Biochemist: The target is a LysR family transcriptional regulator from Vibrio: MRKLVPLKSIYAFVAVAESGSMTEAAQILSVSHSAVSQAIKSLESQVYKPLFDRIGRQVQLNADGKKYYRKVAPALEQIVDAKEAL

The starting design is a 92-residue minibinder: SREFKRIVRRIARRILRLLKRAGGDRFAGLRRRVRQLLRSAEKARSAFVLSQIYDTIIRKLRNQPGVTPRLTRRIRRLLQRIRRAFRRISSQ

The predicted pose of the binder on its target:
Amino acid sequence: MRKLVPLKSIYAFVAVAESGSMTEAAQILSVSHSAVSQAIKSLESQVYKPLFDRIGRQVQLNADGKKYYRKVAPALEQIVDAKEAL
Amino acid sequence: SREFKRIVRRIARRILRLLKRAGGDRFAGLRRRVRQLLRSAEKARSAFVLSQIYDTIIRKLRNQPGVTPRLTRRIRRLLQRIRRAFRRISSQ
Repeated sequence: MRKLVPLKSIYAFVAVAESGSMTEAAQILSVSHSAVSQAIKSLESQVYKPLFDRIGRQVQLNADGKKYYRKVAPALEQIVDAKEAL
Repeated sequence: SREFKRIVRRIARRILRLLKRAGGDRFAGLRRRVRQLLRSAEKARSAFVLSQIYDTIIRKLRNQPGVTPRLTRRIRRLLQRIRRAFRRISSQ
């Protein structure tokens, strides 16, 4: 049976990808900076690939991260859309 | 887009004015956090991130002593206007 990636890790991933900052992502998600960092590390260990490059104090998606974002961001949008359609 | 950012900034000013009138200095920390979150909303690229920003803002309002349910409802309606604008502009 395939291991499921926790949704919290995907939330953190998308928030970091869009903000470019672990600190800003933590504020958006109302969690600690360490919680965001651990969620990203956990995700990368589960997919066996780094998903970000560090550029100074900012983070950016690398090529594998862009591939992953293109799949998971629309999925999260569908979850949001399902609630709003009620 | 420049249009979306303008809408967010206009509505953010209204939200911050409501908070200042309601609580003055008592709400200064709340206003600072809400301002930061609304700046993040200007940069949002997905409805998911925008939804998380809004949930966090509403949670901070509910946790601030002195914020009434009526004030929270007014701010929620303003946040909904940002969300509708995002969907309209994103569909173009």

Where do they meet?

Structural biologist: On a mostly helical target surface, where Tyr11, Val14, Ile28, Leu29, Leu76 and Val80 lie alongside acidic Glu18, Glu24, Glu77, Asp81 and Glu84. Every structure and binding outcome here is predicted, with no measurement behind it. Each variant carries binder substitutions and is compared with the template, the best design so far.

Biochemist: Hypothetically, would F48Y+R59A leave this design worse at holding the target, or better?

Structural biologist: Worse, by prediction. In binder helix 3, Tyr48 keeps phenylalanine's contacts with target Tyr11, Val14, Leu76 and Val80, but brings a hydroxyl into nonpolar surroundings. Ala59 loses the hydrogen bond to target Ser30. Either could be responsible.

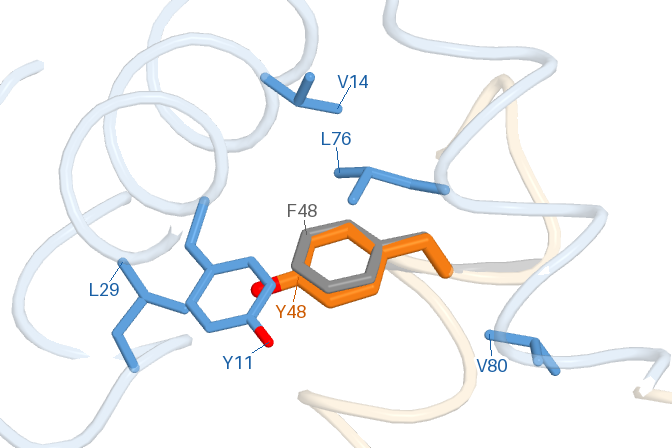
F48Y beside target Tyr11, Val14, Leu76 and Val80, with the old side chain gray, the new orange and target residues blue. Dashes in these pictures mark polar contacts in a single prediction; a bond that most other predictions lack is treated as absent in the text.

Biochemist: True or false: Q36R+S40N+A47G changes binding very little.

Structural biologist: False; predicted binding improves, making this the template. In binder helix 2, Arg36 forms a salt bridge to target Glu24 as Lys43 loses its own, and packs against target Gln27. Asn40 preserves serine's hydrogen bond to Glu24, and Gly47 the backbone bond to target Glu77.

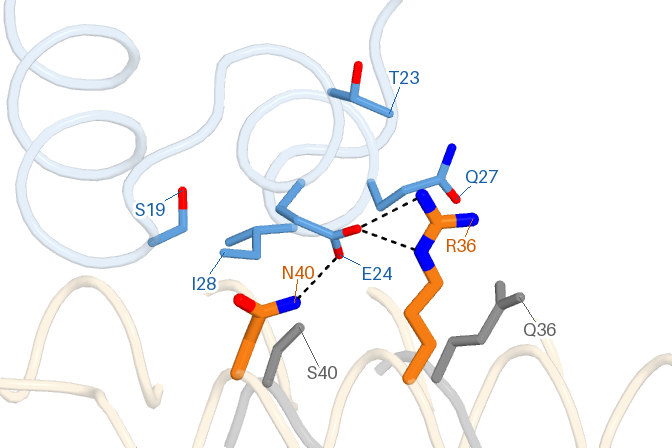
S40N and Q36R near target Glu24, Gln27 and Ile28.

Biochemist: Does V49A+T56I weaken or strengthen the grip?

Structural biologist: It is predicted to weaken it greatly, leaving no reliable pose. Binder Val49 nestled against target Val14, Glu18 and Ile28, while Thr56 hydrogen-bonded to that isoleucine's backbone. Alanine probably leaves a gap, and isoleucine has no hydroxyl.

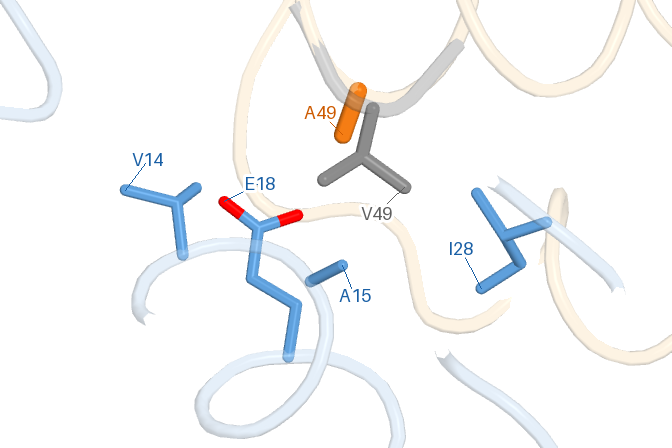
V49A laid onto the template's pose, near target Val14, Glu18 and Ile28.

Biochemist: Is Y54R+F86R stronger or weaker?

Structural biologist: Stronger in the model, and it becomes the template. Neither aromatic residue had a lasting target contact. Now binder Arg54 in helix 3 pairs with target Glu84, Arg86 in helix 4 with target Glu77, and Arg83 with target Asp81. Positive charge seems to suit this acidic stretch.

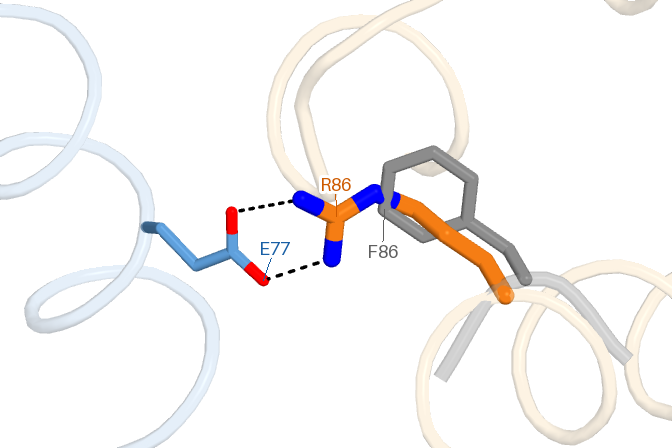
F86R beside target Glu77.

Biochemist: Is R54W+R86H+R87Y favourable or unfavourable?

Structural biologist: Unfavourable, as computed. The binder's arginines bridged to target Glu84, Glu77 and Asp81, respectively. Their largely uncharged replacements make no stable contacts, which supports the value of charge here.

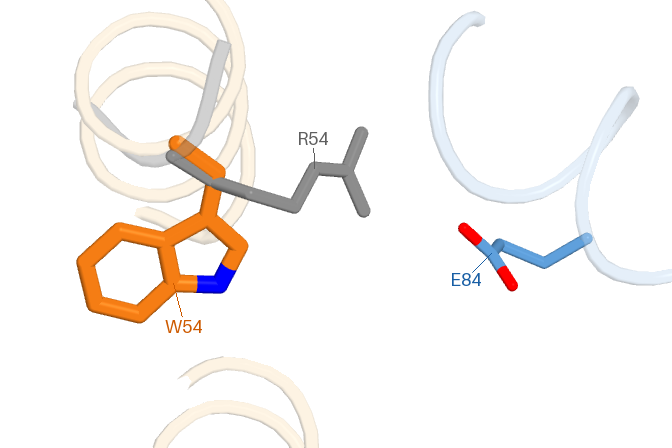
R54W beside target Glu84.

Biochemist: Does S51V+Q52A+R59Q enhance affinity, reduce it or leave it alone?

Structural biologist: It enhances predicted affinity and is the new template. In helix 3, Val51 packs against target Val80, which serine only grazed. Ala52 gives up most contact with target Leu29, and Gln59 keeps the hydrogen bond to target Ser30. The added nonpolar packing is a plausible cause, though no variant tests it alone.

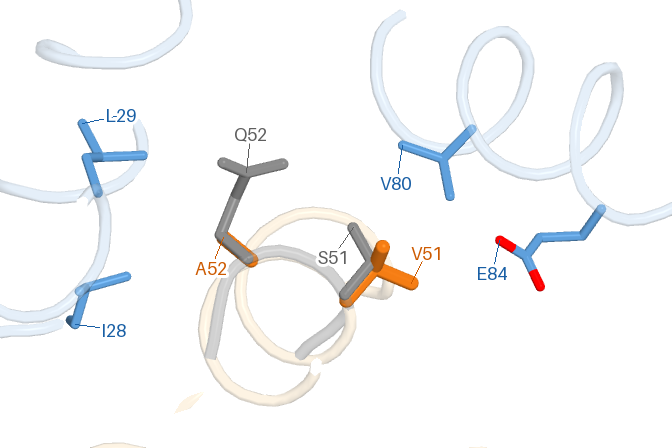
Q52A and S51V near target Ile28, Leu29 and Val80.

Biochemist: Would L37F+Q59E give a worse binder or a better one?

Structural biologist: Worse, the model says. Leu37 in helix 2 lay against target Gln27 and Ile28; phenylalanine retains only Gln27. Glu59 still bonds to target Ser30 but adds negative charge near an acidic surface. Binder Arg86 also loses its salt bridge.

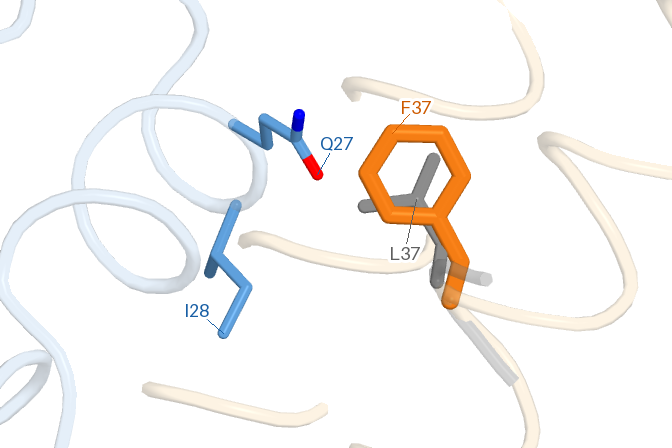
L37F near target Gln27 and Ile28.

Biochemist: True or false: R36Y+R45K+V49I makes little difference.

Structural biologist: False; modelled binding deteriorates. Tyr36 cannot form a salt bridge to target Glu24, though binder Lys43 takes over. In the loop before helix 3, Lys45 lacks arginine's hydrogen bond to the target Ala17 backbone. Ile49 trades target Ile28 for Ala15.

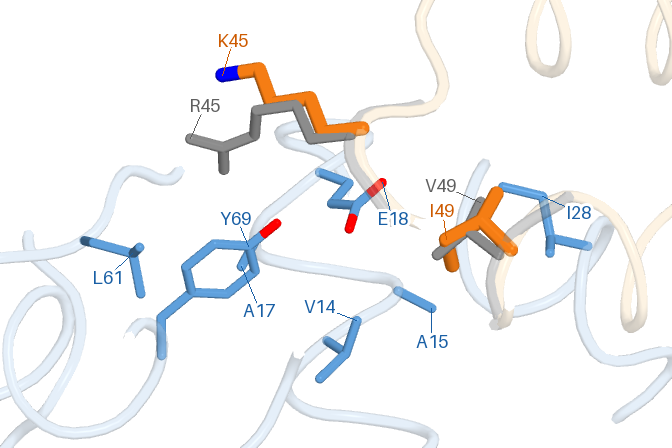
V49I and R45K near target Val14, Ala17, Glu18 and Ile28.

Biochemist: Does L37Q+F48Y loosen or tighten the hold?

Structural biologist: It loosens the predicted hold considerably. Gln37 swaps nonpolar packing for a hydrogen bond to the target Gln27 backbone. Tyr48 bonds to the target Tyr11 backbone but loses Leu29. Binder Gln59 and Arg86 lose their partners too. The new hydrogen bonds apparently fail to compensate.

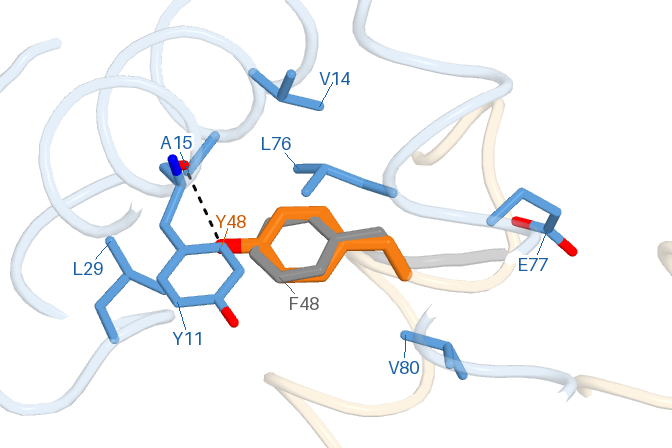
F48Y among target Tyr11, Val14, Leu29, Leu76 and Val80.

Biochemist: Stronger or weaker for A44P+R54L?

Structural biologist: Much weaker, by prediction. Leu54 forfeits the salt bridge to target Glu84. Pro44, like alanine, only brushes target Glu18, but may strain the binder's loop, since nearby Leu37, Asn40 and Lys43 all shed contacts.

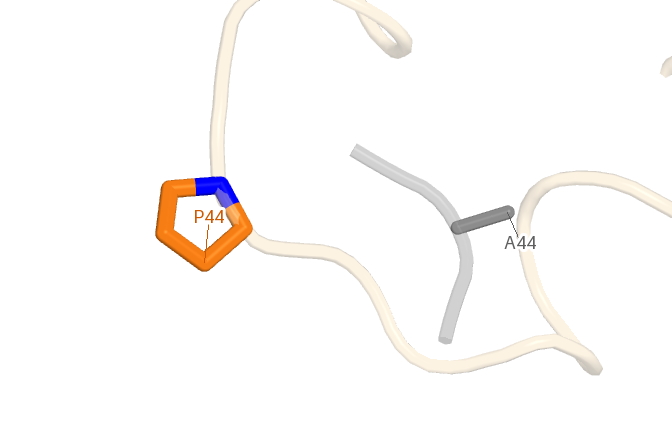
A44P, with the old binder laid onto the new pose and no target residue close enough to draw.

Biochemist: Is F48L+V51I+T56V favourable or unfavourable?

Structural biologist: Strongly unfavourable in the model. Leu48 loses target Leu29 while reaching Ala73 and Glu77, and Ile51 still meets target Val80. Val56 matches threonine's shape but cannot bond to the target Ile28 backbone. That missing hydroxyl is one suspect, the missing ring another.

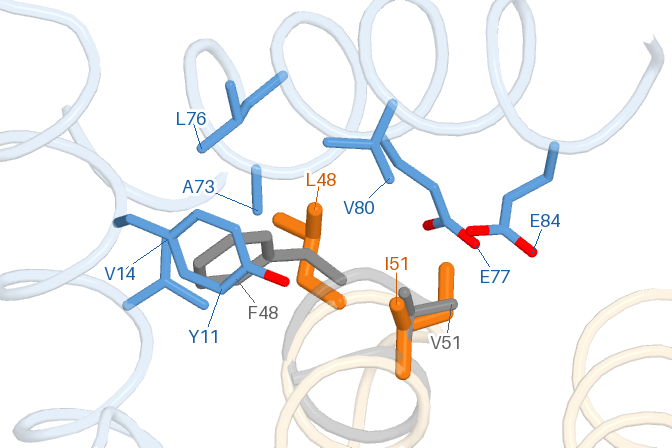
F48L and V51I near target Tyr11, Val14, Leu76 and Val80.

Biochemist: How would you categorise R45F+I53M+R83K?

Structural biologist: Affinity-reducing, by prediction. Phe45 rests against target Glu18 and Ile28 but loses the hydrogen bonds to Ala17 and Glu18. Met53 scarcely reaches target Ile28, where isoleucine packed. Lys83 keeps the bridge to target Asp81, so the other two look likelier causes.

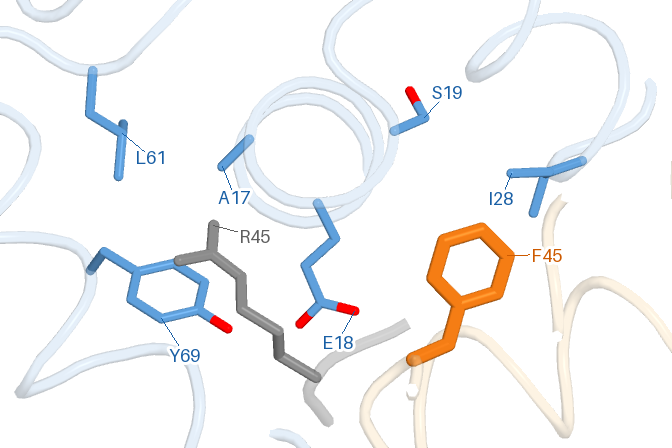
R45F near target Ala17, Glu18 and Ile28.

Biochemist: Would the design fare worse with R36K+G47Y+A52F, or better?

Structural biologist: Far worse, computationally. Tyr47 adds packing against target Glu77 and Val80, and Phe52 against target Tyr11 and Leu29. However, Lys36 misses target Glu24, binder Phe48 loses Leu29, and binder Arg83 loses its salt bridge. The rings may crowd the interface.

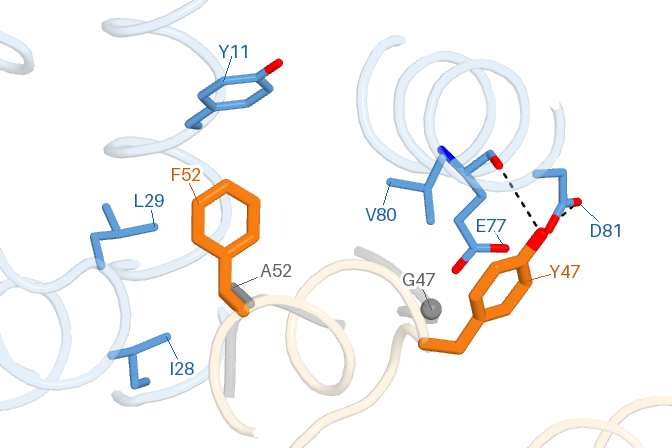
G47Y and A52F near target Tyr11, Leu29, Glu77 and Val80.

Biochemist: True or false: R36Q+S46T changes binding very little.

Structural biologist: True, by prediction, so the template stays. Gln36 hydrogen-bonds to target Glu24, and binder Lys43 supplies the salt bridge. In the loop, Thr46 keeps serine's hydrogen bonds to target Glu18 and adds contact with target Ala73.

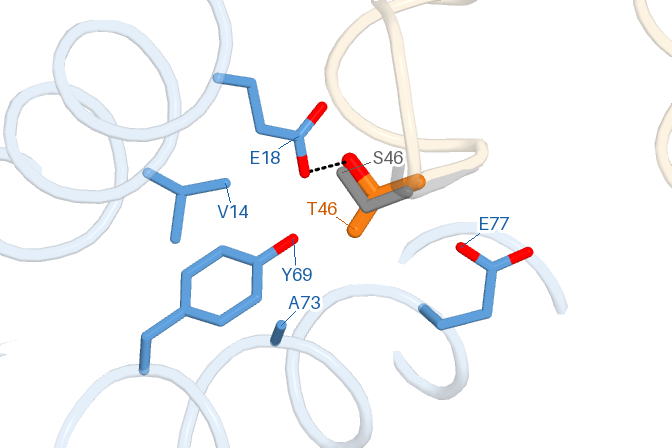
S46T near target Glu18 and Ala73.

Biochemist: Does R36S+R45Y+S46E weaken or strengthen the grip?

Structural biologist: The modelled grip weakens sharply. Ser36 falls short of target Glu24, and Tyr45 loses the bond to target Ala17. Glu46 gives up the side-chain bond to target Glu18 and sits near target Glu77, where like charges probably repel. Binder Gly47 loses its backbone bond there.

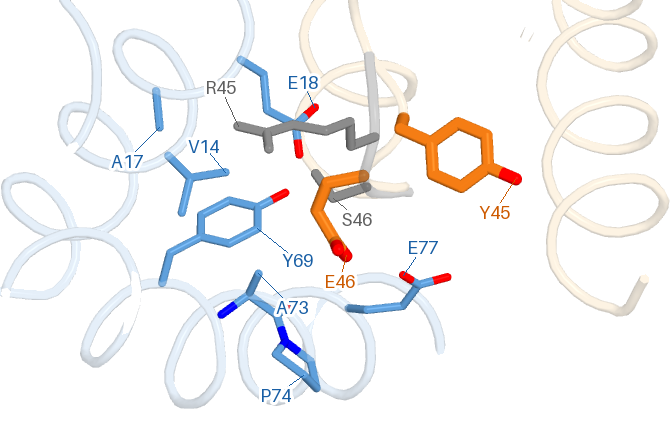
S46E and R45Y near target Ala17, Glu18 and Glu77.

Biochemist: Is R36K+A44R stronger or weaker?

Structural biologist: Predicted to be much weaker. Lys36 touches target Gln27 but, despite its charge, does not pair with Glu24. Arg44 finds no lasting partner, and binder Lys43 and Arg45 lose hydrogen bonds to target Ser19 and Glu18, suggesting a disturbed loop.

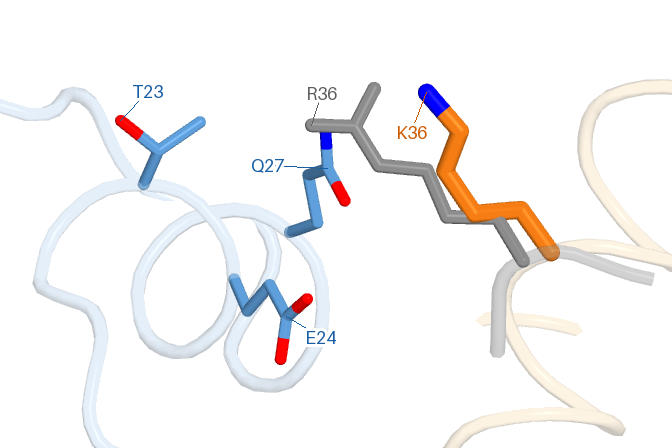
R36K near target Glu24 and Gln27.

Biochemist: Is R36Q+F48Q favourable or unfavourable?

Structural biologist: Unfavourable, as modelled. Gln36 makes no bond to target Glu24 this time, though binder Lys43 steps in. Gln48 bonds to the target Ala73 backbone but loses Leu29 and puts an amide among hydrophobic residues. Since R36Q was tolerated alongside S46T, F48Q is the likelier cause.

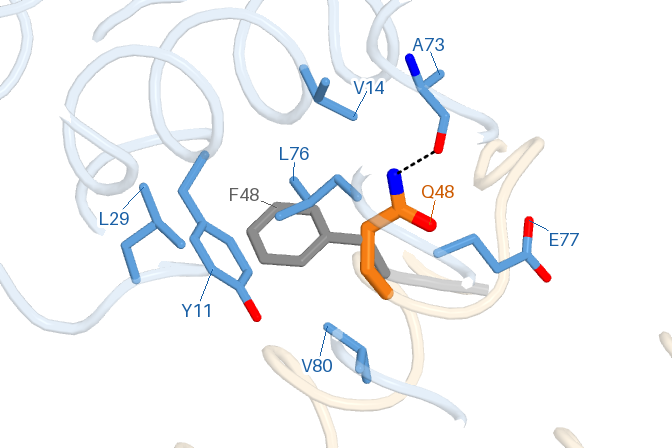
F48Q among target Tyr11, Val14, Leu29, Ala73 and Val80.

Biochemist: Which design is best overall?

Structural biologist: The one carrying Q36R+S40N+A47G, Y54R+F86R and S51V+Q52A+R59Q. It has a confidently modelled interface and is predicted to bind far better than the start: SREFKRIVRRIARRILRLLKRAGGDRFAGLRRRVRRLLRNAEKARSGFVLVAIRDTIIQKLRNQPGVTPRLTRRIRRLLQRIRRARRRISSQ

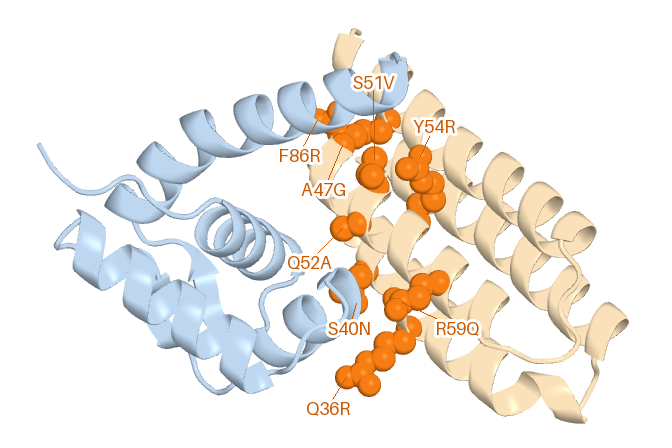
The final complex, with the target pale blue, the binder pale orange and side chains differing from the start as orange spheres.

Biochemist: What does this target want from a binder?

Structural biologist: Substitutions always came in groups, so individual roles are inferred. The predictions favour a nonpolar centre: binder Phe48 against target Tyr11, Val14, Leu29, Leu76 and Val80, binder Val51 against Val80, and binder Leu37, Val49 and Ile53 around target Ile28.

Around that, they favour binder arginines at 54, 83, 86 and 87 facing target Glu77, Asp81 and Glu84, and a partner for target Glu24, such as Arg36. Hydrogen bonds come from binder Arg45 to target Ala17, a small hydroxyl side chain at 46 to target Glu18, Thr56 to the target Ile28 backbone, and Gln59 to target Ser30.

They disfavour replacing binder Phe48, removing the hydroxyl at 56, placing acid at 46, putting proline or arginine at 44, and crowding 47 and 52 with aromatic rings.